Sequence edits to a minibinder against a BlaI/MecI/CopY family regulator

The target is a BlaI/MecI/CopY family transcriptional regulator from Christensenella.

Target sequence: MKRLTDSEWIILNALWDRKPQSMKQIVAAVKEQGSVTWGYKTYHTYLRNMCEKGLITSEERNLKDKLYSAAVSREEAMKAESDSIVTRSNYFGSVGRLVLTMAENNQLTQEDREELVKLAKMLEGGGK

Starting binder sequence: SDEQKQEAADIILEMLDKLEKSLFNKENRKLYFVLLGIFEEKFPDVEPSEKNKDLQEKYKKLVQ

Predicted structure:
């Protein structure tokens, strides 16, 4: 399976671990995450394309309403991403510095950043 | 040292577990898969603290 696009991660995350969802329910879930501000037409396009790719399924509740479900699991999506990134060892220069740079992600708590700084020092110090 | 390796393994496993629920976020996803790569390369068989043995087993399966 190919890696998911950013938009596909967002849509599938709104569907995983849930009963089949209408487009309105998907829009509400994505807005609650605060990750994007898409128009309704954009959701319709993504849902259509993802159905065609086999990433989600749809069922008609009635002639005007569709319910959507994930057709791939979270684990399958993670495996596809992992296979595309970790096929070669991480021997790029300073792995510790890469971890430090990434620890500035605004989604992390101060405690989590401190843990990542600690890890980064161990990765650099371990090289001695 | 073995204590430092265990501590590093614990940090990685716990952070992977925390980030897994927010992979829709591009920056969290990037960090997650960098940490998973470090785990696969350097720590898959490093003995973690007892509380993290189930996480170790989970992520060893994921990278196989």
């Amino acid at each position: 399976m190919k890696r998911l696009t950013d938009s596909e991660w967002i849509i599938l995350n709104a569907l995983w671990d849930r009963k089949p969802q209408s487009m309105k329910q998907i829009v509400a879930a994505v807005k609650e995450q605060g990750s994007v501000t898409w128009g309704y037409k954009t959701y319709h396009t993504y849902l259509r394309n993802m159905c065609e790719k086999g990433l989600i399924t749809s069922e008609e509740r009635n002639l005007k309403d569709k319910l959507y479900s994930a057709a791939v699991s979270r684990e399958e999506a993670m495996k596809a991403e992992s296979d595309s990134i970790v096929t070669r060892s991480n021997y790029f220069g300073s792995v510790g510095r890469l971890v430090l740079t990434m620890a500035e992600n605004n989604q992390l708590t101060q405690e989590d950043r401190e843990e990542l700084v600690k890890l980064a020092k161990m990765l650099e110090g371990g090289g001695k | 040292s073995d204590e430092q390796k265990q501590e590093a393994a614990d940090i990685i496993l716990e952070m992977l577990d925390k980030l897994e629920k927010s992979l829709f976020n591009k920056e969290n996803r990037k960090l997650y898969f960098v940490l998973l790569g470090i785990f696969e390369e350097k720590f898959p068989d490093v003995e973690p603290s007892e509380k993290n043995k189930d996480l170790q087993e989970k992520y060893k399966k994921l990278v196989q």

All structures and binding effects described here are predicted by computation, not measured.

With the starting binder as the template, the first candidate changes I to R at position 11, N to R at 28 and F to Y at 33. I11 packs against target E115, K118, L119 and M122, N28 hydrogen-bonds to target N105, and F33 rests on target M78, E81 and S82. Predicted affinity decreases sharply. R28 forms a salt bridge with target D112, but R11 puts a positive charge beside K118 and leaves L119, and Y33 loses E81. The charge repulsion is one plausible cause.

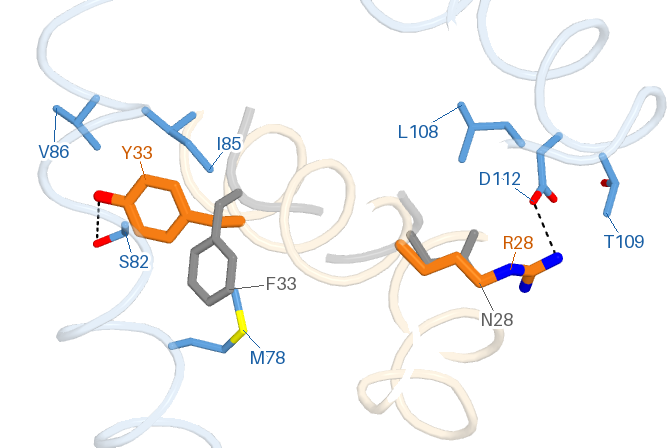
F to Y at 33 and N to R at 28 near target M78, S82 and D112, with old side chains gray, new ones orange and target residues blue. Each close-up shows one of several predicted models, with close polar atoms joined by dashes; a bond that most other predictions lack is treated as absent in the text.

The next candidate changes F to Y at position 24, a loop residue lying on target I10, N13, Q33 and S35, and E to K at 41, which hydrogen-bonds to target Y91. Predicted affinity is essentially unchanged, and the template stays. Y24 keeps most of the ring's packing, while K41 bonds to the backbone of target S89, apparently an even trade.

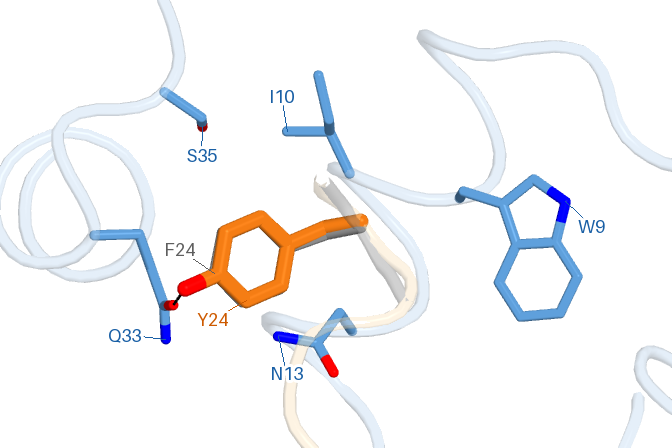
F to Y at 24, with target I10, N13, Q33 and S35.

F to Y at position 24 is then combined with E to N at 27 and V to A at 34, both in helix 2. F24 covers the same patch as before, E27 grazes target N105, and V34 packs against target L98 and M102. Predicted affinity increases, and this becomes the template. Y24 preserves the packing, N27 hydrogen-bonds to the backbone of target E104, and A34 makes only light contact. Binder K30 gains a salt bridge to E104. Removing a negative charge near E104 may help, although no edit is isolated.

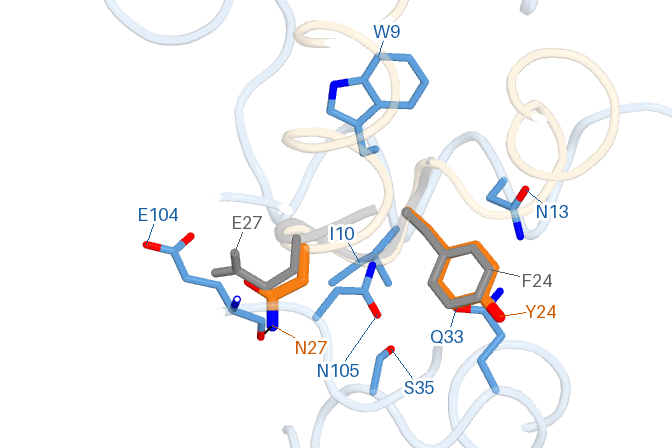
F to Y at 24 and E to N at 27, with target I10, N13, Q33, E104 and N105.

Another helix 2 candidate changes F to Y at position 33 and L to I at 35. F33 now contacts target E81, S82, T87 and F92, and L35 contacts target L98 and L116. The result is a large decrease in predicted affinity. Y33 shifts to M78 and E81, and I35 scarcely reaches either leucine. Both candidates carrying Y33 fare badly, suggesting that its hydroxyl fits poorly, though the lost packing at 35 may also matter.

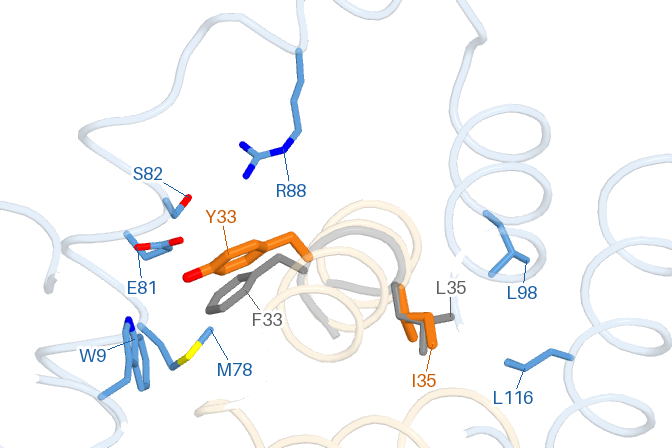
F to Y at 33 and L to I at 35, with target M78, E81, L98 and L116.

The following edits are I to L at position 11, I to A at 12 and Q to K at 64. I11 touches target E115, K118 and L119, I12 touches L119, and Q64 makes a backbone hydrogen bond to target K79. Predicted affinity holds steady, so none is kept. L11 retains K118 and L119, while A12 and K64 largely lose their partners. Binder F43 now packs on L119, which may compensate.

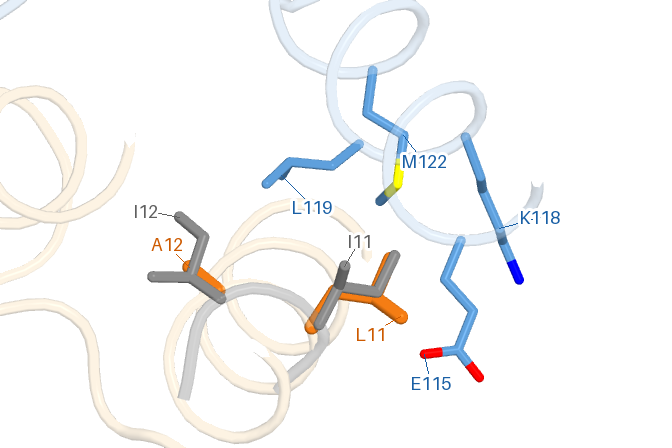
I to L at 11 and I to A at 12, with target E115, K118 and L119.

The next candidate changes Y to F at position 32, which lies against target M78, and E to K at 40, which forms a salt bridge with target R88. Predicted affinity increases, and both edits enter the template. F32 stays on M78, K40 packs against target V86, and binder F33 gains target W9, M78 and I85. Better nonpolar packing around M78 may be responsible, since losing a salt bridge would not obviously help.

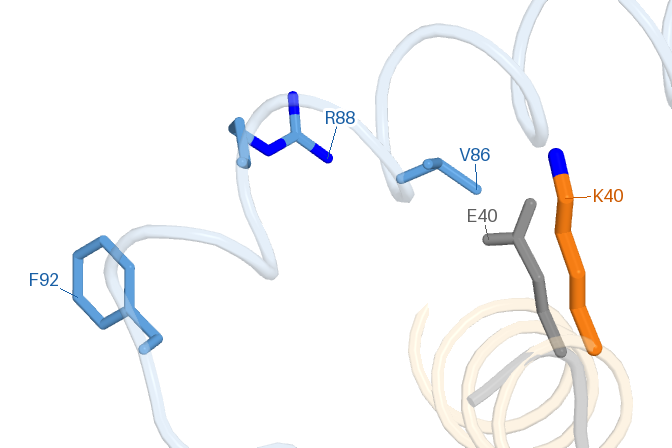
E to K at 40, with target V86, R88 and F92.

I to L at position 11 is then tested alone, where I11 contacts target E115 and L119. There is no appreciable change in predicted affinity, and I11 remains. Leucine touches the same residues, so either aliphatic shape seems to serve.

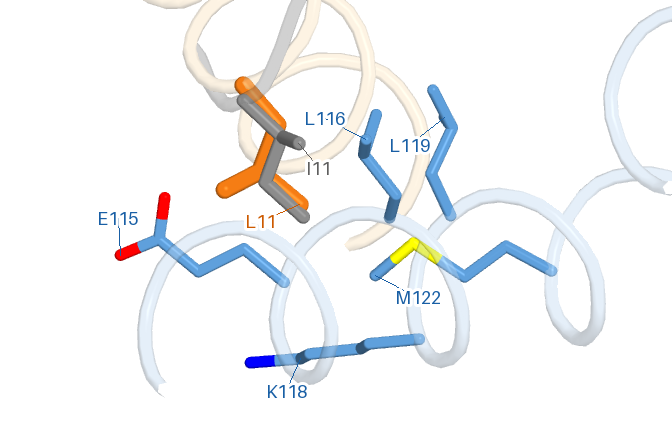
I to L at 11, with target E115 and L119.

In helix 3, a candidate changes L to I at position 62, where the leucine packs against target M78 and K79. Predicted affinity increases, making this the template. I62 keeps those contacts and adds target E75. Branching closer to the backbone probably suits this stretch of the target helix.

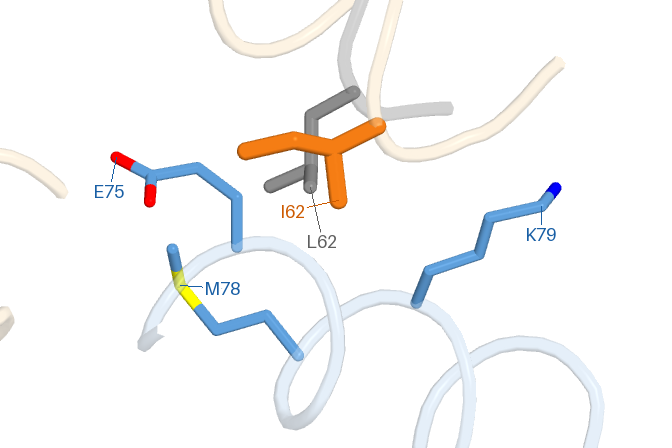
L to I at 62, with target E75, M78 and K79.

The next edits are K to M at position 5, K to E at 21 and V to Q at 63. K5 has no stable partner, K21 lightly touches target N13, D17 and R74, and V63 brushes target S82. Predicted affinity decreases. M5 and Q63 make no lasting contact, E21 no longer approaches D17, and binder I62 loses target E75. Repulsion between E21 and D17 is possible, but such faint contacts do not settle the cause.

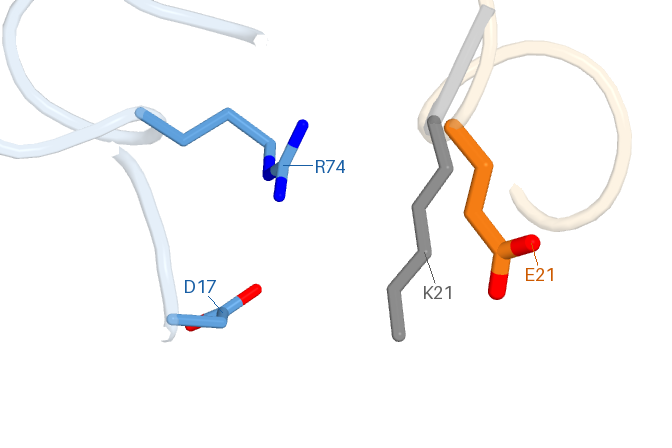
K to E at 21, with target D17 and R74.

Another candidate changes E to L at position 7, E to S at 20 and I to M at 62. E7 forms a salt bridge with target K118, E20 packs against target R74 and M78, and I62 spans target E75, M78 and K79. A decrease in predicted affinity follows. L7 touches only target M122, S20 hardly reaches its neighbours, and M62 keeps only M78. Each edit sheds contact, so all may contribute.

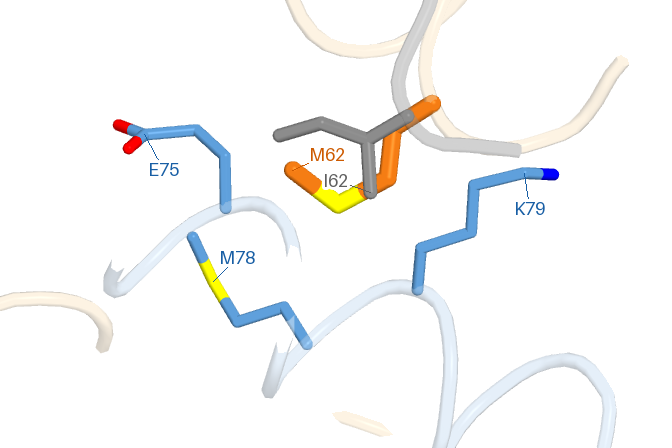
I to M at 62, with target E75, M78 and K79.

M to Q at position 15 is paired with I to L at 62. M15 lies on target D112 and L116, and I62 on target E75, M78 and K79. Predicted affinity stays about level, and the template is retained. Q15 keeps the packing and hydrogen-bonds to D112 and target E115, while L62 gives up E75. The new bonds may offset that loss, or isoleucine's advantage may be modest.

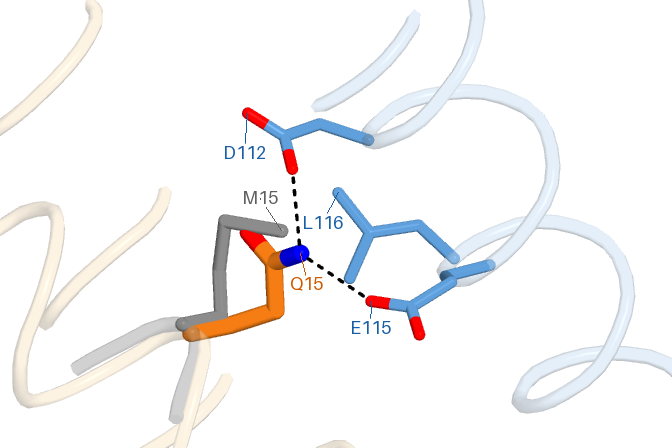
M to Q at 15, with target D112, E115 and L116.

The next candidate changes Y to M at position 24, I to P at 62 and Q to M at 64. Y24 covers target I10, N13 and Q33, I62 sits on target E75, M78 and K79, and Q64 bonds through the backbone to K79. Predicted affinity decreases steeply. M24 loses Q33, P62 has no stable contact, and the bond at 64 disappears. Proline probably distorts the end of helix 3, and the missing ring at 24 may add to the cost.

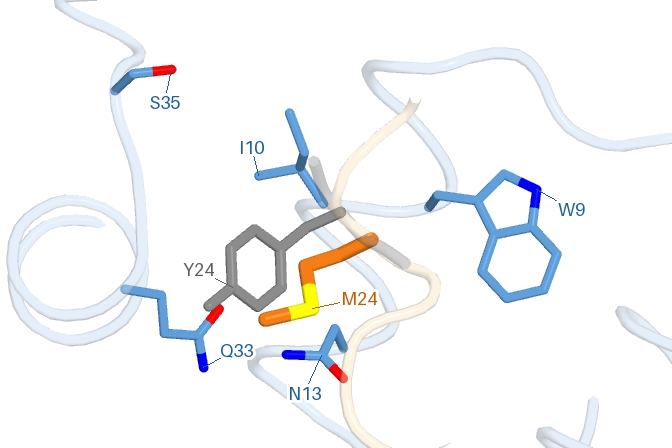
Y to M at 24, with target I10, N13 and Q33.

A further candidate changes E to Q at position 7, K to E at 18 and I to F at 62. E7 and K18 form salt bridges with target K118 and D112 respectively, and I62 holds its patch around target M78. Here predicted affinity decreases. Both bridges vanish, and E18 places a negative charge beside D112. F62 gains a backbone bond to target K79 but loses E75. Poorer charge matching is a likely contributor.

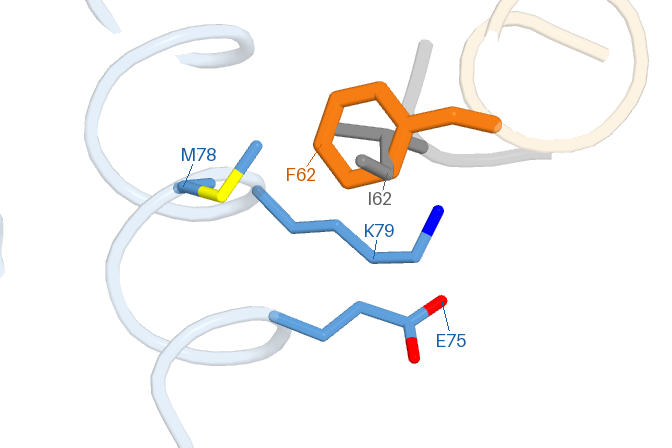
I to F at 62, with target E75, M78 and K79.

In helix 1, the next edits are M to I at position 15, which contacts target D112 and L116, and K to R at 18, which pairs with D112. Predicted affinity barely moves, and neither is kept. I15 touches only L116, while R18 bridges to both D112 and target E115. Either basic residue appears to suit this acidic patch.

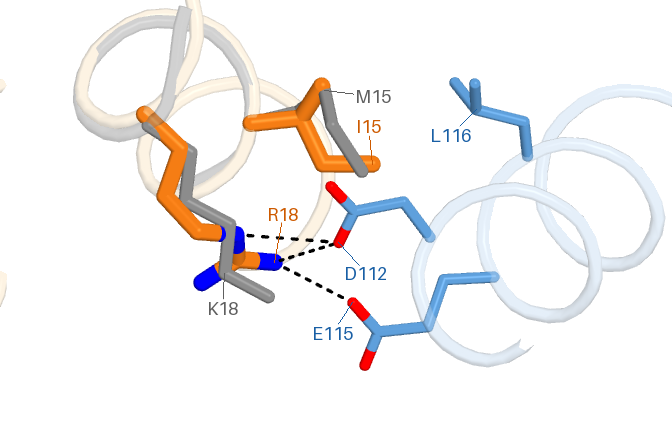
M to I at 15 and K to R at 18, with target D112, E115 and L116.

M to Q at position 15 returns alongside K to E at 5 and K to E at 51. M15 packs against target D112 and L116, and neither lysine has a stable partner. Predicted affinity is again comparable, leaving the template in place. Q15 keeps the packing and hydrogen-bonds to D112, and both glutamates stay clear of the target. The glutamine thus seems tolerated, with no evident benefit.

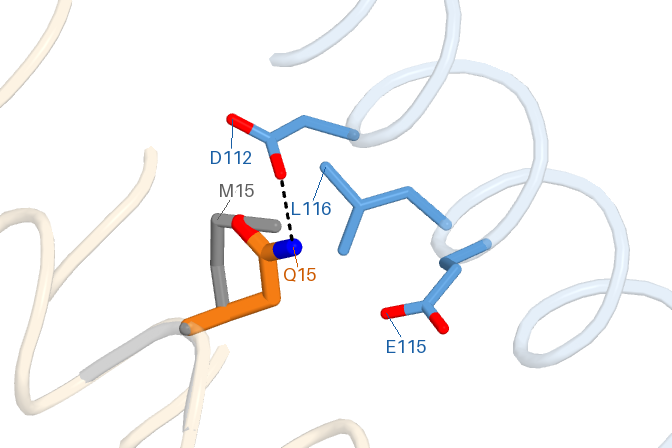
M to Q at 15, with target D112, E115 and L116.

Another candidate changes K to L at position 18, K to R at 30 and I to F at 62. K18 pairs with target D112, K30 packs on target T101 and pairs with E104, and I62 contacts target E75, M78 and K79. Predicted affinity decreases. L18 cannot form a salt bridge, R30 keeps its bridge but leaves T101, and F62 again loses E75. Both candidates with F62 also remove the positive charge at 18, so these effects cannot be separated.

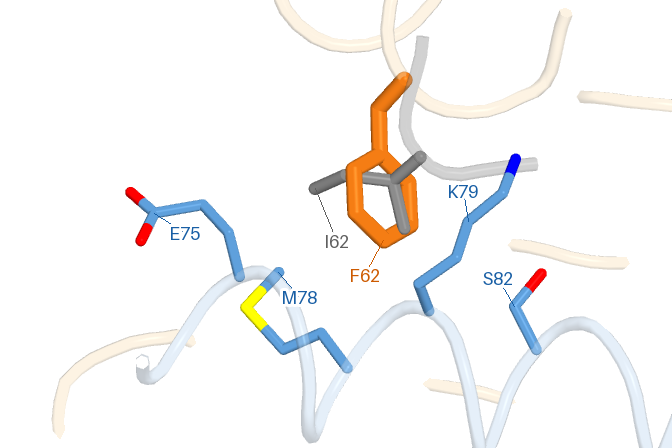
I to F at 62, with target E75, M78, K79 and S82.

The next candidate changes K to R at position 18, K to Q at 30 and I to W at 62. The lysines pair with target D112 and E104 respectively, and I62 rests on target E75, M78 and K79. The decrease in predicted affinity is large. R18 bridges to D112 and target E115, Q30 loses its salt bridge, and W62 touches only M78. Because R18 is tolerated earlier, the lost charge at 30 and the bulk at 62 are the likelier causes.

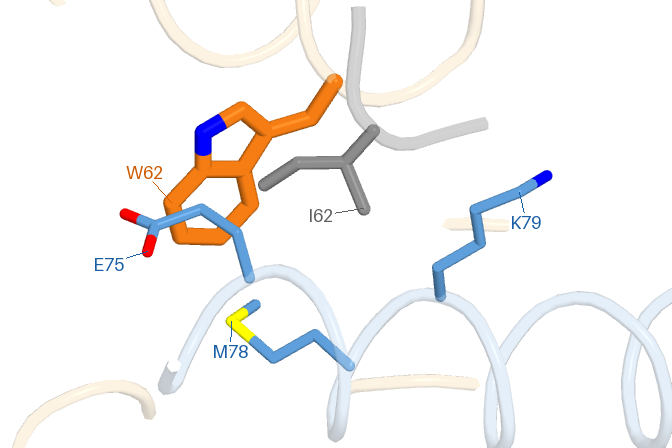
I to W at 62, with target E75, M78 and K79.

The best design carries F to Y at position 24, E to N at 27, Y to F at 32, V to A at 34, E to K at 40 and L to I at 62. Its predicted affinity is far higher than that of the starting binder, and its interface is modelled with confidence.

Final binder sequence: SDEQKQEAADIILEMLDKLEKSLYNKNNRKLFFALLGIFKEKFPDVEPSEKNKDLQEKYKKIVQ

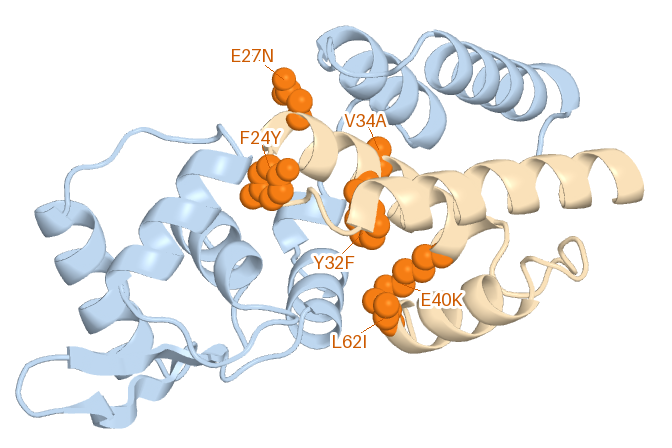
The final complex, with the target pale blue, the binder pale orange and side chains that differ from the start as orange spheres.

The predictions favor nonpolar packing on two target surfaces. Around target M78, they favor phenylalanine at binder positions 32 and 33 and isoleucine at 62, the only edit that increases predicted affinity when tested alone. Around target L98, L116 and L119, they favor isoleucine or leucine at binder position 11 and leucine at 35, while 15 accepts methionine, glutamine or isoleucine. An aromatic ring at binder position 24 suits target I10, N13 and Q33.

Among polar contacts, the predictions favor binder E7 opposite target K118, lysine or arginine at 18 opposite target D112, and binder N27 and K30 beside target E104. They disfavor candidates that break these salt bridges or carry arginine at 11, tyrosine at 33, or proline, methionine or an aromatic residue at 62, although each of these is tested only alongside other edits.